Target, HTH-type transcriptional repressor YtrA: MAAESAAVEFRIDRRSGVATYLQIVQQTKQALRLGVLEPGDRLPTAREVVEATAINPNTVLKAYRELEREGLVEARRGLGTFVRRTLGGAPDATAADAPLRTELADWARRARAAGLERDDVGALFTAVLDSTYGTNGMNSTNGTNGTDSAGRSHEGDQER

Starting binder: PSPRFLRYLERAEQRSEPALAPPDDPDRPPAVYRIPLDRSPEQIEAIIRRFFAMEGLDEEDAAAYKRFLALRRAQ

Modelled complex:
Amino acid sequence: MAAESAAVEFRIDRRSGVATYLQIVQQTKQALRLGVLEPGDRLPTAREVVEATAINPNTVLKAYRELEREGLVEARRGLGTFVRRTLGGAPDATAADAPLRTELADWARRARAAGLERDDVGALFTAVLDSTYGTNGMNSTNGTNGTDSAGRSHEGDQER
Amino acid sequence: PSPRFLRYLERAEQRSEPALAPPDDPDRPPAVYRIPLDRSPEQIEAIIRRFFAMEGLDEEDAAAYKRFLALRRAQ
């Protein structure tokens, strides 16, 4: 009978183009943002993750080392890997941004209803941020970071 | 309740422990987050609201889900 106590059941999308260890890192960070994981909580062992996802155990260990490097978890010899610190989600911070999240969700639904595609919505949001915070200060001269011309030469979605 | 919310509820009813489990997507299976039973009711509510906001479900659905989970724990 398998023990189940893991706060996160990781799921790996091998077709996403995102490195597998980063997916584990991001799902762990999401659990921290949600408050599902809090300081002192234990992460699944590498064996448990391998059983659930069939990925290489070294990939799990790499993800956990990255989380440890960021100060979010710590290994405790013989006991496992434990959450050391959360990413946020202080009750006040969460309460403060809840109305803004609702407004943004409603805005996104309206944009979709107006016929904007997902990428168009993203570009629009970026433009609004630039206007609100002014230009990035350096966006007119950073070149490769500001143009992204190399990354779009093949439009990754075209392959599928 | 909306049809989309009912699918989340069905997934929760199939599990023996409280969890936030989006409907299955065989092309992009979502992570499942177990709701810790040692949290206060206010903390559990916040977890549910954050998750449902991410999923695009409204606050009434999140409140209904919280009540469903509380009822199961009382039994």

All structures and binding effects described here are predicted by computer, not measured in a laboratory.

## p.Ala31Met

Is p.Ala31Met, in a binder loop, a gain-of-affinity substitution? No, it reduces predicted affinity. Alanine rests against the target's Gln27, while the methionine variant cannot be placed reliably on the target. The longer side chain may lack room.

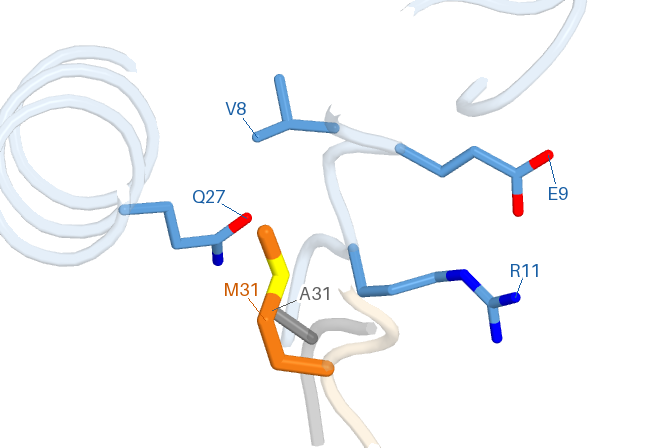
Close-up of p.Ala31Met near target Glu9, Arg11 and Gln27, with the old side chain gray, the new one orange and target residues blue. Each close-up shows one of several predicted models, with close polar atoms joined by dashes; the discussion ignores those that don't recur across predictions.

## p.Glu59Asp

Does p.Glu59Asp, in the binder's third helix, help or hurt predicted binding? Neither. The two acids carry the same charge, and neither keeps a contact with the target. Binder Asp27 loses its salt bridge to target Arg15 at no evident cost.

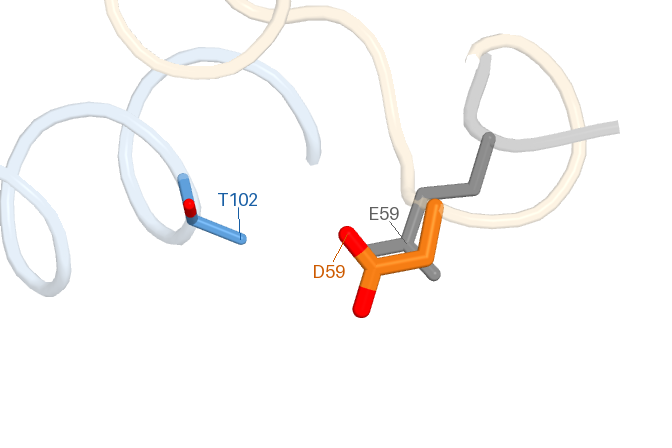
p.Glu59Asp with target Thr102.

## p.Glu17Ser

Should the loop substitution p.Glu17Ser go into an affinity-maturation round? No; it seems to undermine predicted binding. Glutamate has no stable target contact here, yet serine leaves the binding arrangement uncertain. The contacts do not explain why.

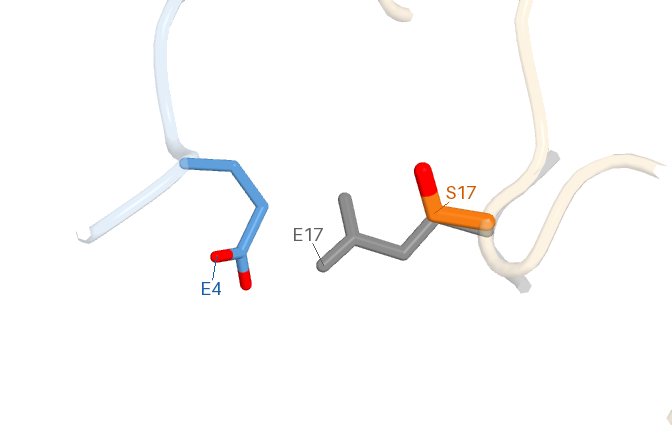
p.Glu17Ser laid onto the earlier pose, with target Glu4.

## p.Arg39Tyr

Does the loop substitution p.Arg39Tyr reduce the binder's affinity? Yes, predicted affinity falls sharply. Arginine lies against target Glu38, forms salt bridges with Glu38 and Asp41, and hydrogen-bonds to the backbone of Gly35 and Val36. Tyrosine gives no dependable pose, probably because this acidic target loop needs a positive partner.

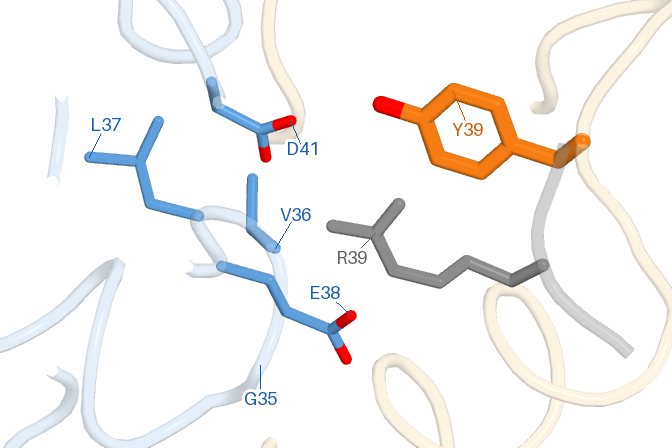
p.Arg39Tyr laid onto the earlier pose, with target Gly35, Val36, Glu38 and Asp41.

## p.Pro30Gly

Does p.Pro30Gly, in a binder loop, bring a gain in affinity? Yes, predicted affinity improves, and this variant becomes the working design. Both residues only graze target Arg11, but binder Pro29 now meets target Asp13, and binder Tyr33 hydrogen-bonds to the backbone of target Gln27. Glycine's flexibility may let the loop settle better, although the Asp27 salt bridge and binder Arg50's contact with target Thr94 disappear.

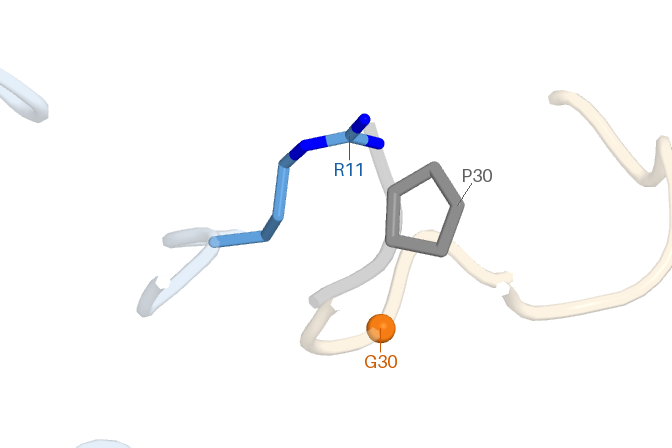
p.Pro30Gly with target Arg11.

## p.Arg39Thr

Does p.Arg39Thr help or hurt? It hurts predicted binding badly. Arginine's links to the target's acidic loop give way to a complex that cannot be modelled with confidence. Threonine is polar, but presumably too short and lacking the charge to stand in.

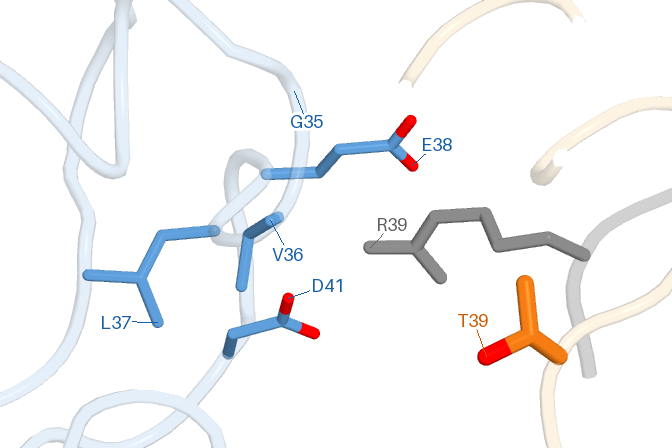
p.Arg39Thr laid onto the earlier pose, with target Gly35, Val36, Glu38 and Asp41.

## p.Pro29Val

Does the loop substitution p.Pro29Val belong in an affinity-maturation round? Yes; it seems to boost predicted binding and joins the working design. Valine sits against target Asp13 just as proline does, so the contacts offer no clear explanation. Its compact, branched shape may fit this surface better.

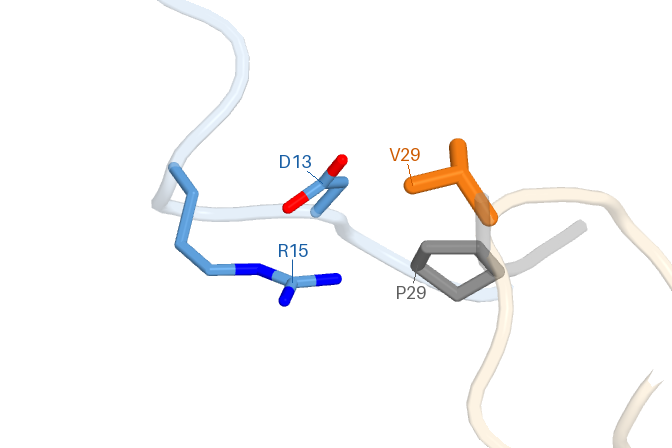
p.Pro29Val with target Asp13 and Arg15.

## p.Arg39Tyr with Val29 and Gly30

Does p.Arg39Tyr reduce affinity in the current working design? Yes, the predicted drop is large. Tyrosine still leans on target Glu38, but forms neither arginine's salt bridges nor its hydrogen bond to the Val36 backbone. The binder shifts, and its Tyr33 loses the hydrogen bond to target Gln27. Packing alone apparently cannot replace charge pairing.

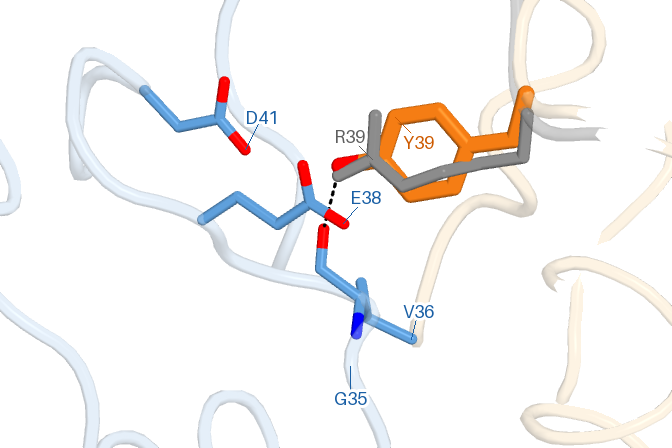
p.Arg39Tyr with target Gly35, Val36, Glu38 and Asp41, the old binder laid onto the new pose.

## p.Arg39Glu

Is p.Arg39Glu a gain-of-affinity substitution? No, computed affinity declines. In place of arginine's salt bridges, glutamate brings a negative charge close to target Glu38, where repulsion is likely. The hydrogen bond from binder Tyr33 to target Gln27 also goes.

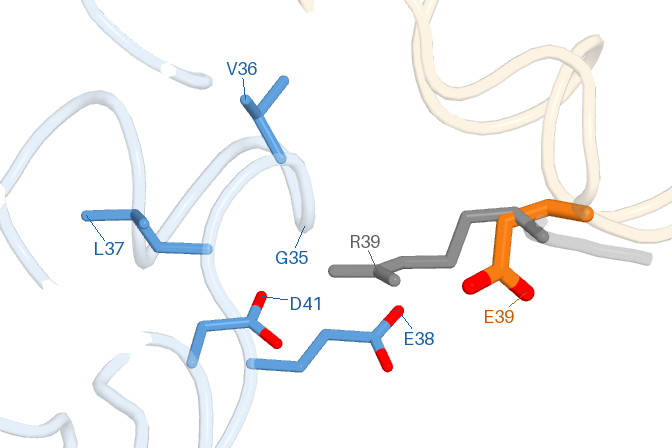
p.Arg39Glu with target Gly35, Val36, Glu38 and Asp41.

## p.Gly30Ala

Does p.Gly30Ala help or hurt? It hurts predicted binding. Glycine brushes target Arg11 and Gln27, whereas alanine brushes only Arg11. Since proline also fares worse than glycine, the loop may need a backbone shape that a side chain hinders.

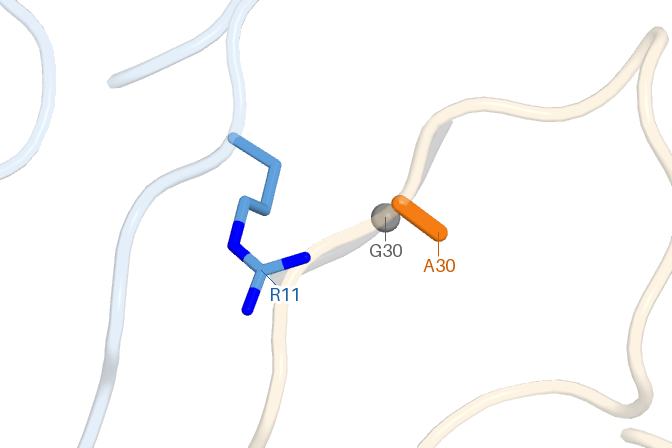
p.Gly30Ala with target Arg11.

## p.Met54His

Should p.Met54His, in the binder's second helix, go into an affinity-maturation round? It is optional; predicted binding seems unaffected, and the working design keeps methionine. Histidine takes over the packing against target Gln30, suggesting that this spot tolerates a more polar partner. A salt bridge from binder Arg15 to target Glu9 appears without clear benefit.

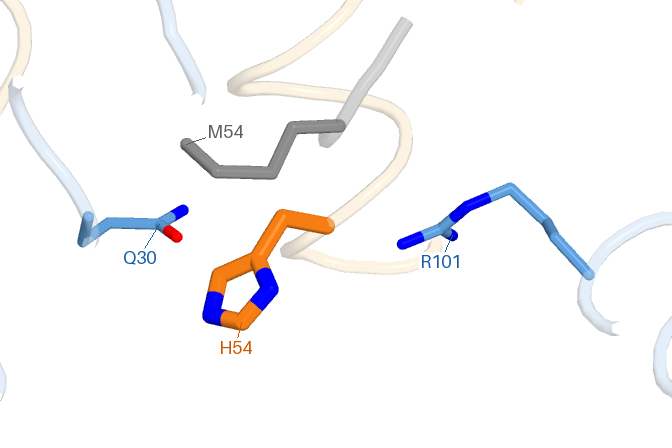
p.Met54His with target Gln30 and Arg101.

## p.Val29Tyr

Does p.Val29Tyr reduce the binder's affinity? Yes, modelled affinity decreases. Tyrosine keeps valine's contact with target Asp13, reaches Gln23 and hydrogen-bonds to Gln26. These additions do not account for the decline, though the bulky ring may strain the loop's fit.

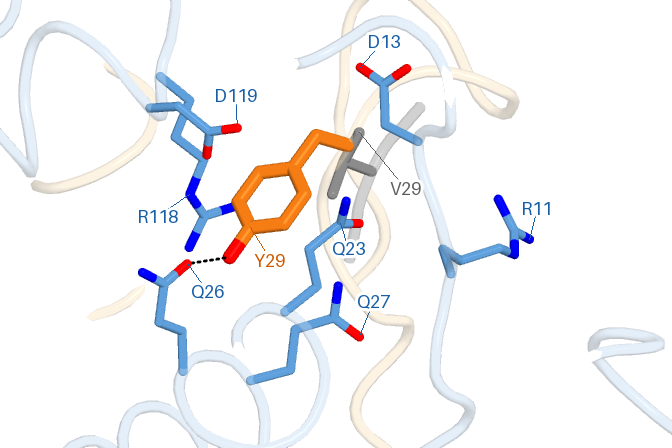
p.Val29Tyr with target Asp13, Gln23 and Gln26.

## p.Ala31Phe

Does p.Ala31Phe bring a gain in affinity? No, predicted affinity drops steeply. Alanine tucks against target Gln27, but with phenylalanine no credible binding arrangement emerges. As with methionine, crowding is the likely cause.

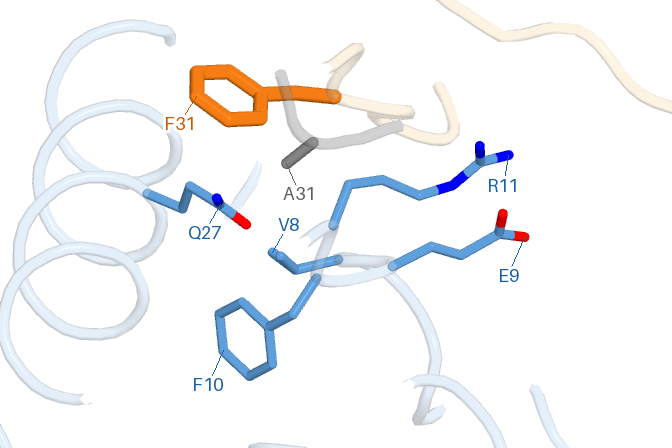
p.Ala31Phe with target Glu9, Arg11 and Gln27.

## p.Ala21Phe

Does p.Ala21Phe, in a binder loop, help or hurt? It helps predicted binding and enters the working design. Neither residue holds a contact with the target, so any effect is probably indirect. Binder Arg15 pairs with target Glu9, but that bridge also appears with p.Met54His without a gain, leaving the improvement unexplained.

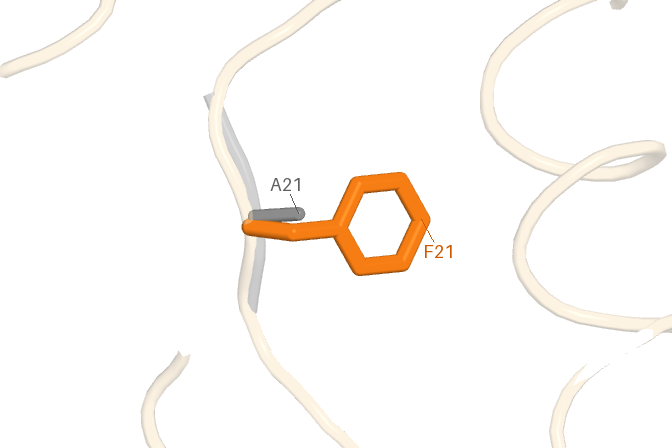
p.Ala21Phe, with no target residue close enough to draw.

## p.Lys66Ala

Does p.Lys66Ala, in the binder's third helix, merit a place in an affinity-maturation round? Yes; it seems to strengthen predicted binding, and the working design adopts it. Neither lysine nor alanine engages the target steadily. Elsewhere, binder Glu55 gains a salt bridge to target Arg101, which may outweigh the new, potentially repulsive approach of binder Arg28 to that same arginine.

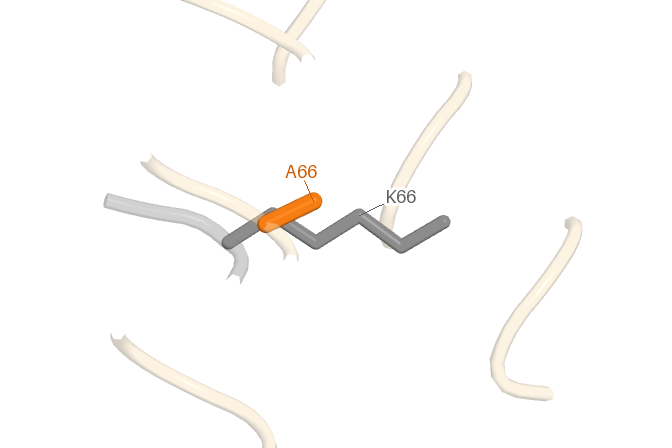
p.Lys66Ala, with no target residue close enough to draw.

## p.Glu55Gln

Does p.Glu55Gln, in the binder's second helix, reduce affinity? Yes, predicted affinity weakens. Glutamine is similar in size but neutral, and the salt bridge to target Arg101 vanishes, which suggests that the charge matters. Binder Met54 also leaves target Thr94. Binder Pro36 meets target Val36, binder Ala53's backbone hydrogen-bonds to Arg101, and binder Arg28 is no longer near that charge, but these changes evidently do not compensate.

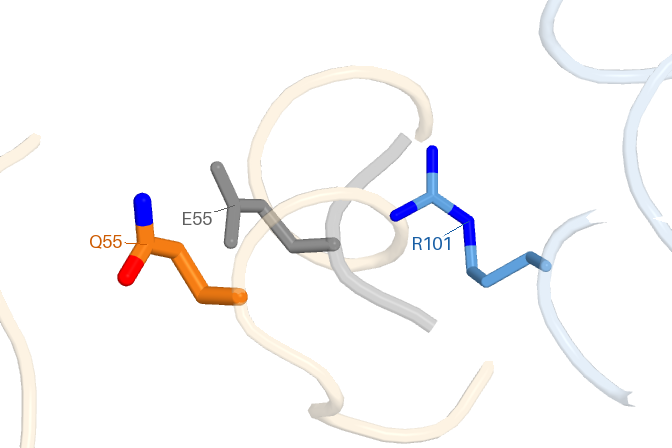
p.Glu55Gln with target Arg101.

## p.Tyr33Val

Is the loop substitution p.Tyr33Val a gain in affinity? No, it greatly reduces predicted affinity. Tyrosine spans the target's Val8, Gln30, Ala31, Leu34 and Val36, while valine reaches only Leu34 and Val36. It is probably too small to cover this largely hydrophobic patch. The binder's Met54 and Glu55 also lose their contacts with target Thr94 and Arg101, respectively.

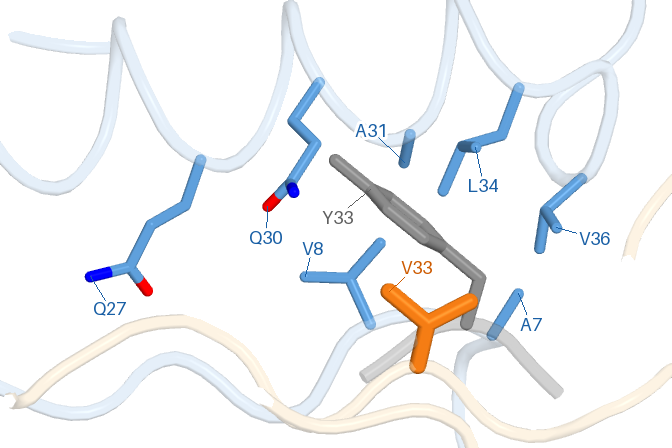
p.Tyr33Val with target Val8, Gln30, Ala31, Leu34 and Val36.

## p.Ala31Arg

Does p.Ala31Arg help or hurt? It hurts predicted binding severely. Arginine gives up alanine's contact with target Gln27 and finds no lasting replacement. Neighbouring binder Val32 loses its packing and backbone hydrogen bonding with target Glu9, suggesting that a large residue here pries the loop away.

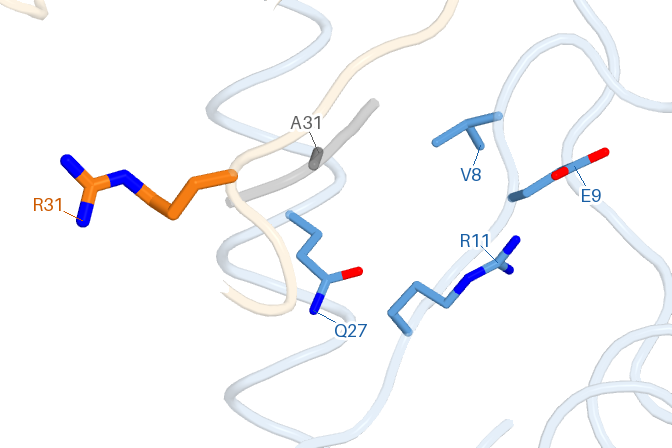
p.Ala31Arg with target Val8, Glu9, Arg11 and Gln27.

## What YtrA wants from a binder

The best design carries p.Ala21Phe + p.Pro29Val + p.Pro30Gly + p.Lys66Ala. Its predicted binding is far better than the starting binder's, and its interface is modelled with confidence.

Final binder: PSPRFLRYLERAEQRSEPALFPPDDPDRVGAVYRIPLDRSPEQIEAIIRRFFAMEGLDEEDAAAYARFLALRRAQ

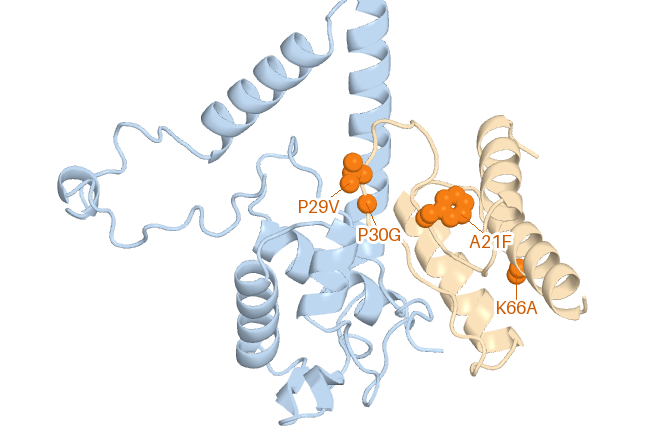
The whole final complex, with the target pale blue, the binder pale orange and the substituted side chains as orange spheres.

The predictions favor a binder loop that lies close along the target: compact valine at 29 against target Arg11, Ile12 and Asp13, flexible glycine at 30, and small alanine at 31 against target Gln27. Binder Val32 and Arg34 pair backbone to backbone with target Glu9 and Ala7, and the large ring of Tyr33 covers the hydrophobic patch around target Leu34. The binder's Ile47, Arg50 and Phe51 also gather on Leu34, though they go untested, and position 54 accepts methionine or histidine against target Gln30.

The favored charges are arginine at binder position 39, facing target Glu38 and Asp41, and glutamate at 55, facing target Arg101. Phe21 and Ala66 appear to contribute indirectly. The predictions argue against enlarging positions 30 or 31, placing tyrosine at 29 or serine at 17, shrinking Tyr33, and giving up the charge of Arg39 or Glu55.